How does a nanobody grip a surface where greasy side chains, negative charges and exposed backbone lie side by side? This site on cytidine deaminase from Tissierellia poses that problem: covering a hydrophobic patch can also strip water from the polar groups around it, which then need new partners. Every structure and binding effect here is computed, not measured.

The target: MKKLVVAAIDARKNSYAPISGFKVGAAILADTGEIFSGVNVEITSFSPTICAERNAIFSMFTTGERNYSAIAVCGSSPDTFPCGVCRQVIYETSPECEVLIVNSLSDIESYRIQDLLPHGFRLEE

The starting nanobody: QVQLQESGGGLVQAGGSLRLSCAASGGTSRIKTMAWFRQAPGKAREFAAGIYVLFGETDYEDSVKGRFTISRDNAKNTMYLQMNSLKPEDTAVYYCAAATKLSIGIYKQEEKYDYWGKGTQVTVSS

Residues are numbered sequentially along each chain, with no antibody numbering scheme. In the starting model, the binder's CDR2 loop covers the patch formed by target M1, A70 and L100, its CDR3 follows target L105 through E109, and two of its lysines meet acidic side chains. Each round mutates the best design so far and is compared with it.

Round 1: does K32R/Y52A bind better or worse than the starting design?

Result: worse; predicted binding drops. In CDR1, K32 forms a salt bridge with target E98 and touches target S110, while Y52 in CDR2 rests against target M1. The variant cannot be placed reliably on the target. Arginine keeps the charge but changes its shape, and alanine removes a ring, so either could be responsible.

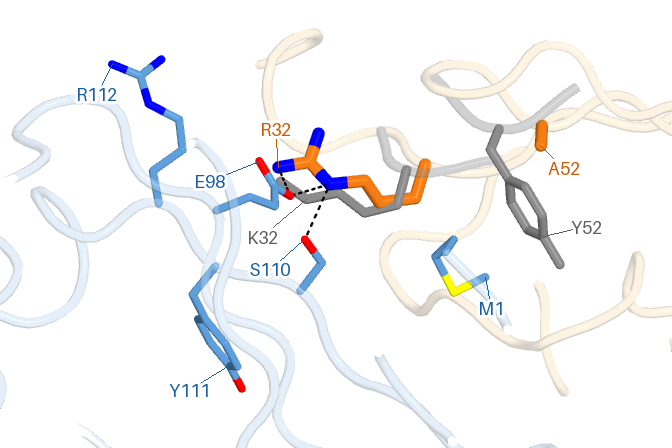
K32R/Y52A near target M1, E98 and S110, with old side chains in gray, new ones in orange and target residues in blue. The close-ups each come from a single predicted structure, whose polar contacts are dashed; some don't hold up in repeat predictions, and the text doesn't count them.

Round 2: does K32N/K101W tend to improve or spoil binding?

Result: it is predicted to spoil it. K101 in CDR3 pairs with target D107 and E109, much as K32 pairs with target E98. Both replacements are neutral, and losing those salt bridges plausibly explains why no convincing complex emerges.

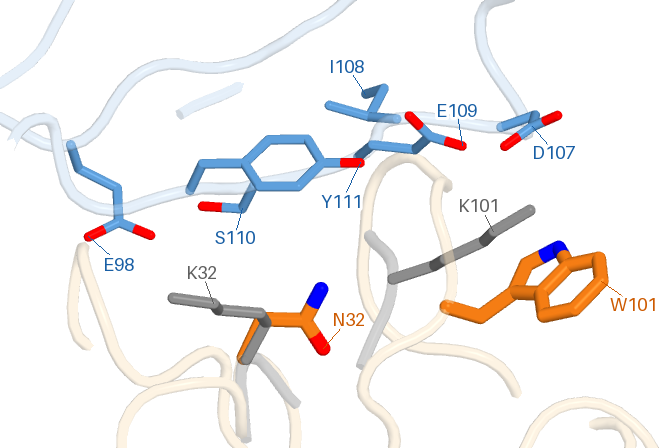
K32N/K101W overlaid on the earlier pose, near target E98, D107 and E109.

Round 3: does K32H/L102W strengthen the binder's hold?

Result: no, modelled binding gets weaker. L102 in CDR3 lies against target I108, and their backbones share a hydrogen bond. The variant's position is uncertain. Tryptophan may be too bulky here, or the mostly uncharged histidine may fail to replace K32's salt bridge.

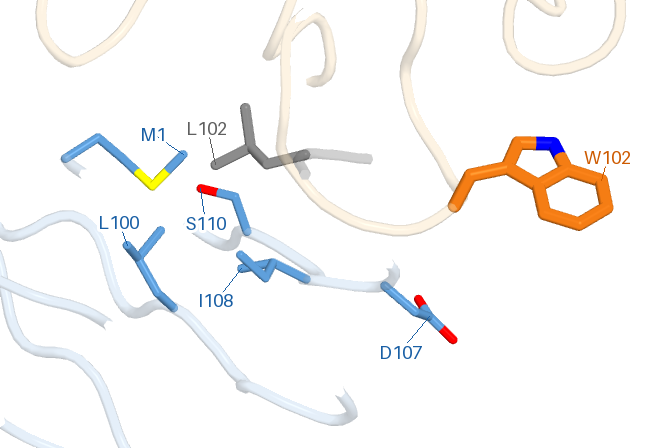
L102W overlaid on the earlier pose, near target M1, L100 and I108.

Round 4: does F55V/S103M weaken or strengthen binding?

Result: it weakens predicted binding. F55 in CDR2 sits on target M1, A70 and L100, while S103 in CDR3 hydrogen bonds to the backbone of target L105. The variant has no dependable placement, but valine's shorter reach and methionine's lack of a hydroxyl are both plausible costs.

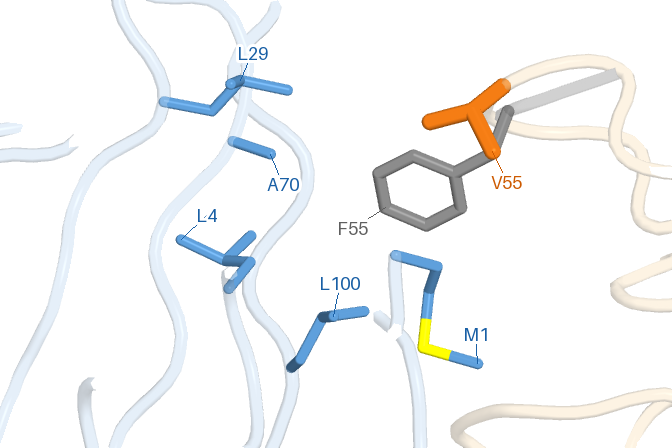
F55V overlaid on the earlier pose, near target M1, A70 and L100.

Round 5: is L54H/S103T a better or worse binder?

Result: neither; it is predicted to be about the same. In CDR2, H54 keeps leucine's contact with target E98 and adds a hydrogen bond to the backbone of target S69. T103 retains a hydroxyl and serine's contacts. Elsewhere, binder L102 gains contact with target M1 and S110, while binder Y107 loses its bond to the backbone of target S106. Gains and losses may cancel, and the starting design stays.

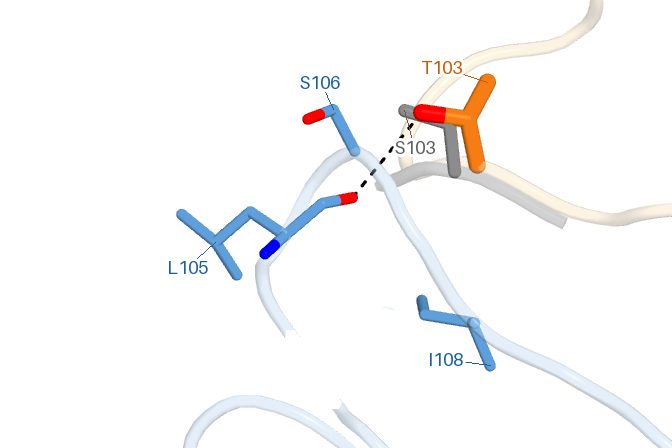
S103T beside target L105, S106 and I108.

Round 6: does K32D improve binding or spoil it?

Result: it spoils computed binding. The lysine that pairs with target E98 becomes a short acid, and the model no longer settles on a bound arrangement. The likely reason is that attraction has turned into repulsion.

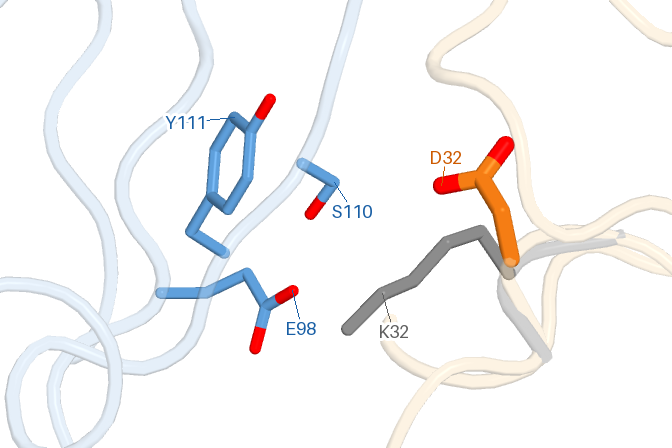
K32D overlaid on the earlier pose, near target E98 and S110.

Round 7: does F55E/K101G tighten the grip on the target?

Result: no, the grip is expected to loosen. F55E puts a charge where a ring covers the hydrophobic patch, and K101G removes the partner of target D107 and E109. Both look unfavorable, though this pair cannot separate them and yields no trustworthy contacts.

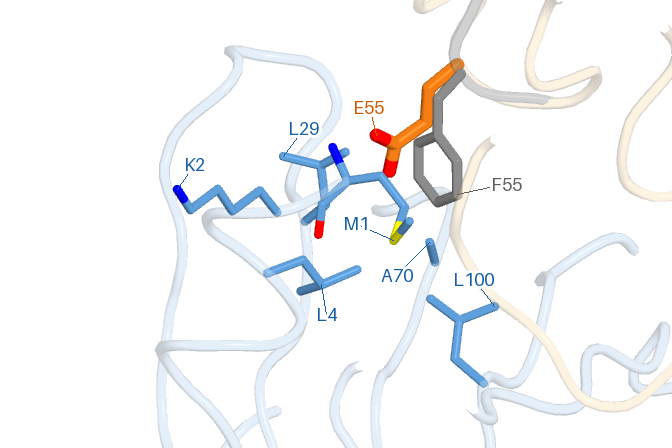
F55E overlaid on the earlier pose, near target M1, A70 and L100.

Round 8: does K101D/L102S weaken or strengthen binding?

Result: it weakens it in the model. Aspartate would face the two target acids that K101 attracts, and serine offers target I108 far less hydrophobic surface than leucine. Either might explain why the binder finds no clear position.

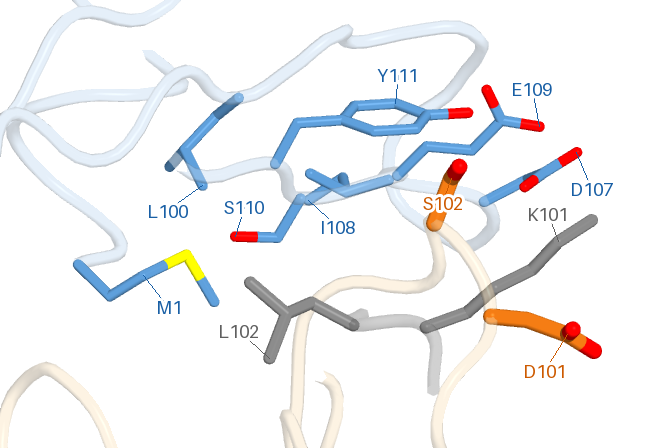
K101D/L102S overlaid on the earlier pose, near target D107, I108 and E109.

Round 9: does L54F/I106R bind better or worse?

Result: better; predicted binding improves, and both mutations carry forward. F54 touches target S69 as well as E98, perhaps because a ring covers more surface than leucine. Binder position 106, in CDR3, has no consistent target contact before or after. Binder L102 gains target M1 and S110, and the backbone of target S106 now bonds to binder S103 in place of Y107. The direct contacts point toward F54, but neither mutation is tested alone.

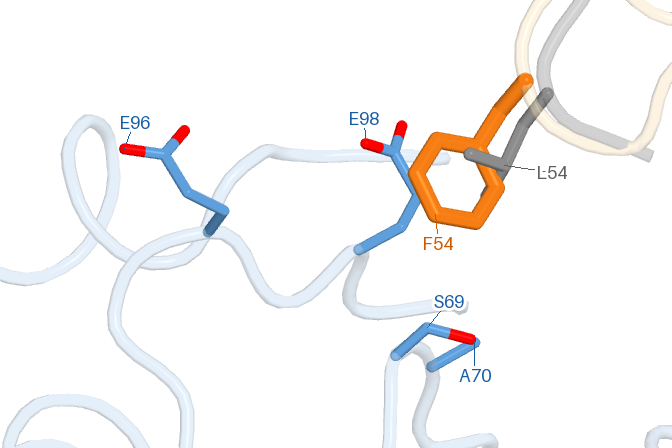
L54F beside target S69, A70 and E98.

Round 10: does Y52F tend to help or harm binding?

Result: it is predicted to harm it badly. Y52 leans on target M1, and with phenylalanine the complex becomes uncertain. Only a hydroxyl is removed, and it has no modelled hydrogen bond to the target, so the contacts do not explain the drop.

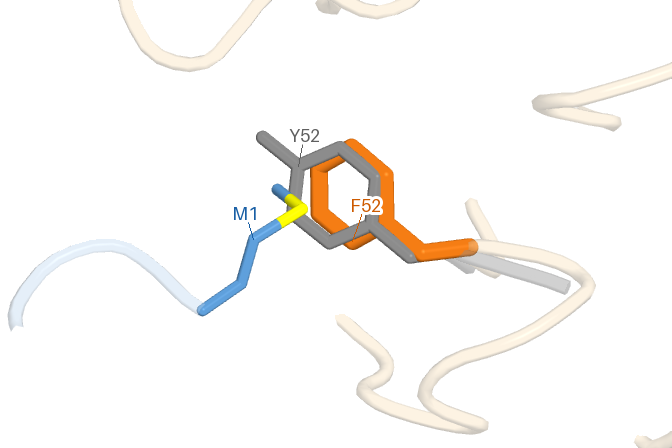
Y52F beside target M1.

Round 11: does G105D strengthen the binder's hold?

Result: yes, predicted binding is far stronger, making this the best design so far. The CDR3 glycine has no lasting contact with the target. Aspartate nestles against target L105 and S106 and hydrogen bonds to the latter's backbone. A short polar side chain seems well sized to reach this target loop.

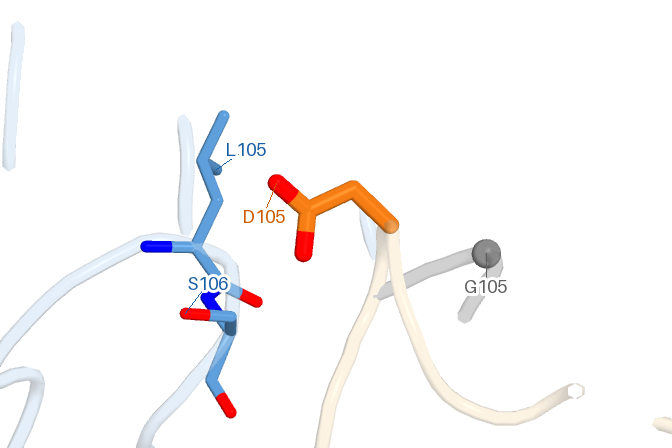
G105D beside target L105 and S106.

Round 12: does E57M/D105E weaken or strengthen binding?

Result: it greatly weakens modelled binding. In CDR2, M57 still touches target M1 but lacks glutamate's hydrogen bond to that residue's backbone. Binder E105 stays against target L105 and forms a backbone bond with it, yet lets go of target S106. Binder L102 also loses target M1, and binder R106 loses target S106. The longer acid may overshoot, although the missing bond at binder position 57 could matter as much.

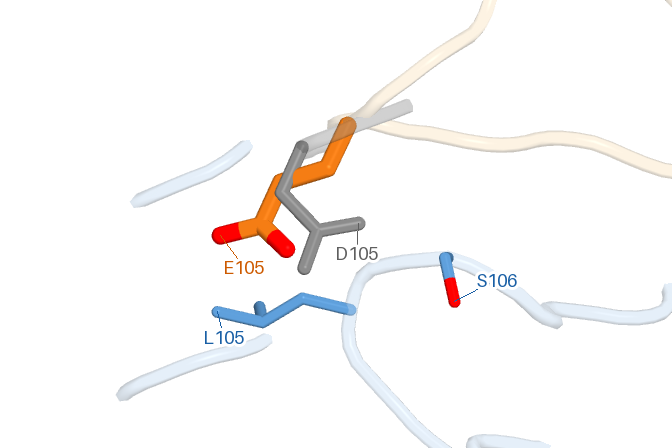
D105E beside target L105 and S106.

Round 13: does F55W/L102T bind better or worse?

Result: far worse; computed binding falls sharply. By now F55 contacts target M1, L4, A70 and L100, and L102 contacts target M1, I108 and S110. No reliable complex is found for the variant. Tryptophan may overfill the patch, while the smaller, more polar threonine may leave part of it uncovered.

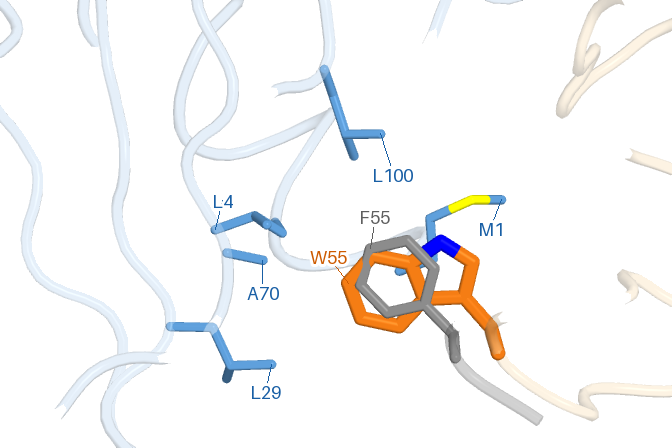
F55W among target M1, L4, L29, A70 and L100.

Round 14: does I104Y improve binding or spoil it?

Result: it is expected to spoil it severely. I104 in CDR3 tucks among target M1, K2, V5 and I108, its backbone bonded to that of target L105. The tyrosine variant cannot be positioned with confidence, which suggests that a long ring with a polar tip fits this nook poorly.

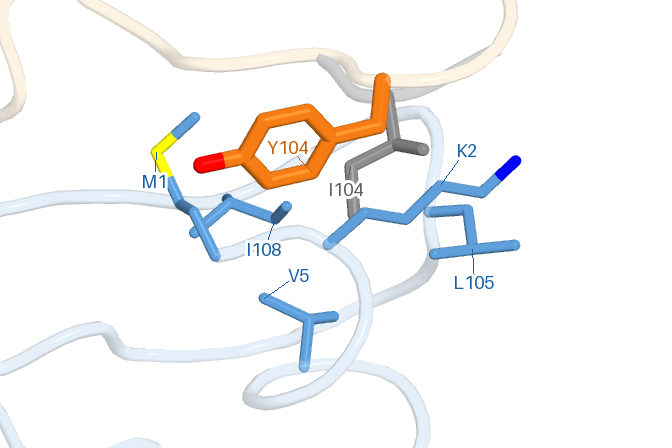
I104Y among target M1, K2, V5, L105 and I108.

Round 15: does I104P give a firmer hold?

Result: no, the predicted hold is much weaker. Proline touches target M1, K2, L105 and I108, but loses isoleucine's contact with target V5 and its backbone bond to target L105. Proline has no backbone NH to donate and constrains the loop, which probably contributes. Binder D105 picks up a backbone bond to target L105 and binder L102 reaches target L100, apparently without making up the difference.

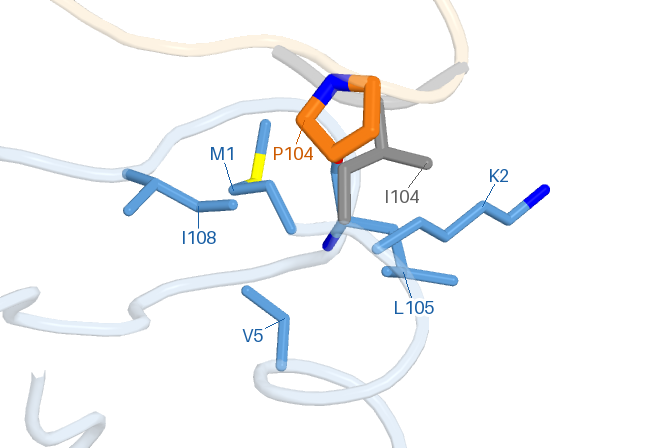
I104P among target M1, K2, V5, L105 and I108.

Round 16: does Y52F/L102Y weaken or strengthen binding?

Result: it strengthens predicted binding, and both mutations are kept. F52 still rests on target M1. Y102 preserves leucine's contacts and its backbone bond to target I108, and also reaches target L100. Since Y52F alone fares so poorly in round 10, the added coverage by Y102 is a tempting explanation. However, the binder has gained D105 since then, so the credit cannot be assigned cleanly.

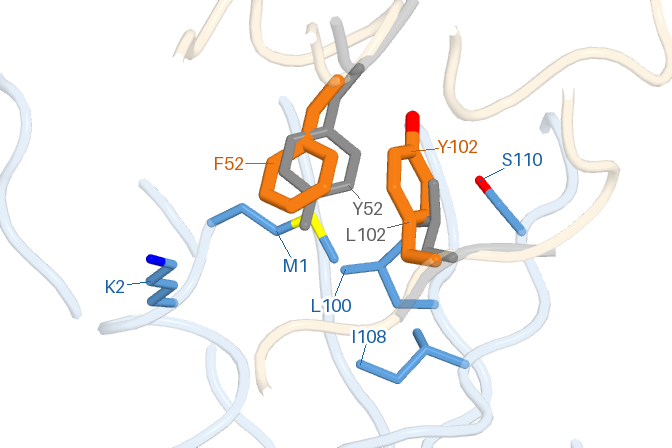
Y52F/L102Y near target M1, L100, I108 and S110.

The best design overall is Y52F/L54F/L102Y/G105D/I106R. It is predicted to bind far better than the start, and its interface is modelled with confidence.

Its sequence: QVQLQESGGGLVQAGGSLRLSCAASGGTSRIKTMAWFRQAPGKAREFAAGIFVFFGETDYEDSVKGRFTISRDNAKNTMYLQMNSLKPEDTAVYYCAAATKYSIDRYKQEEKYDYWGKGTQVTVSS

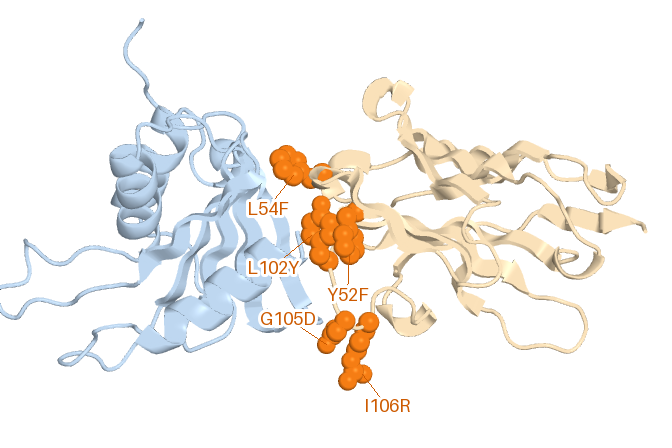
The whole final complex, with the target in pale blue, the binder in pale orange and the side chains that differ from the start as orange spheres.

So what does this target want? The predictions favor a closely fitted hydrophobic center. Binder F55 covers target M1, L4, L29, A70 and L100; binder Y102 spans target M1, L100, I108 and S110; and binder I104 fits against target K2, V5 and L105. Rings at binder positions 52 and 54 flank this center, though the preferred ring at 52 seems to depend on the surrounding sequence.

Around it, the predictions favor matched polar partners: lysines at binder positions 32 and 101 for target E98 and D107, a short aspartate at 105 for the backbone of target S106, and glutamate at 57 for the backbone of target M1. They also favor keeping the CDR3 backbone bonded to target L105 and I108.

The clearest things to avoid, judging by single mutations, are an acid at binder position 32 and tyrosine or proline at 104. Paired mutations argue more tentatively against removing the charge at 101, replacing F55, putting small polar residues or tryptophan at 102, and lengthening the acid at 105.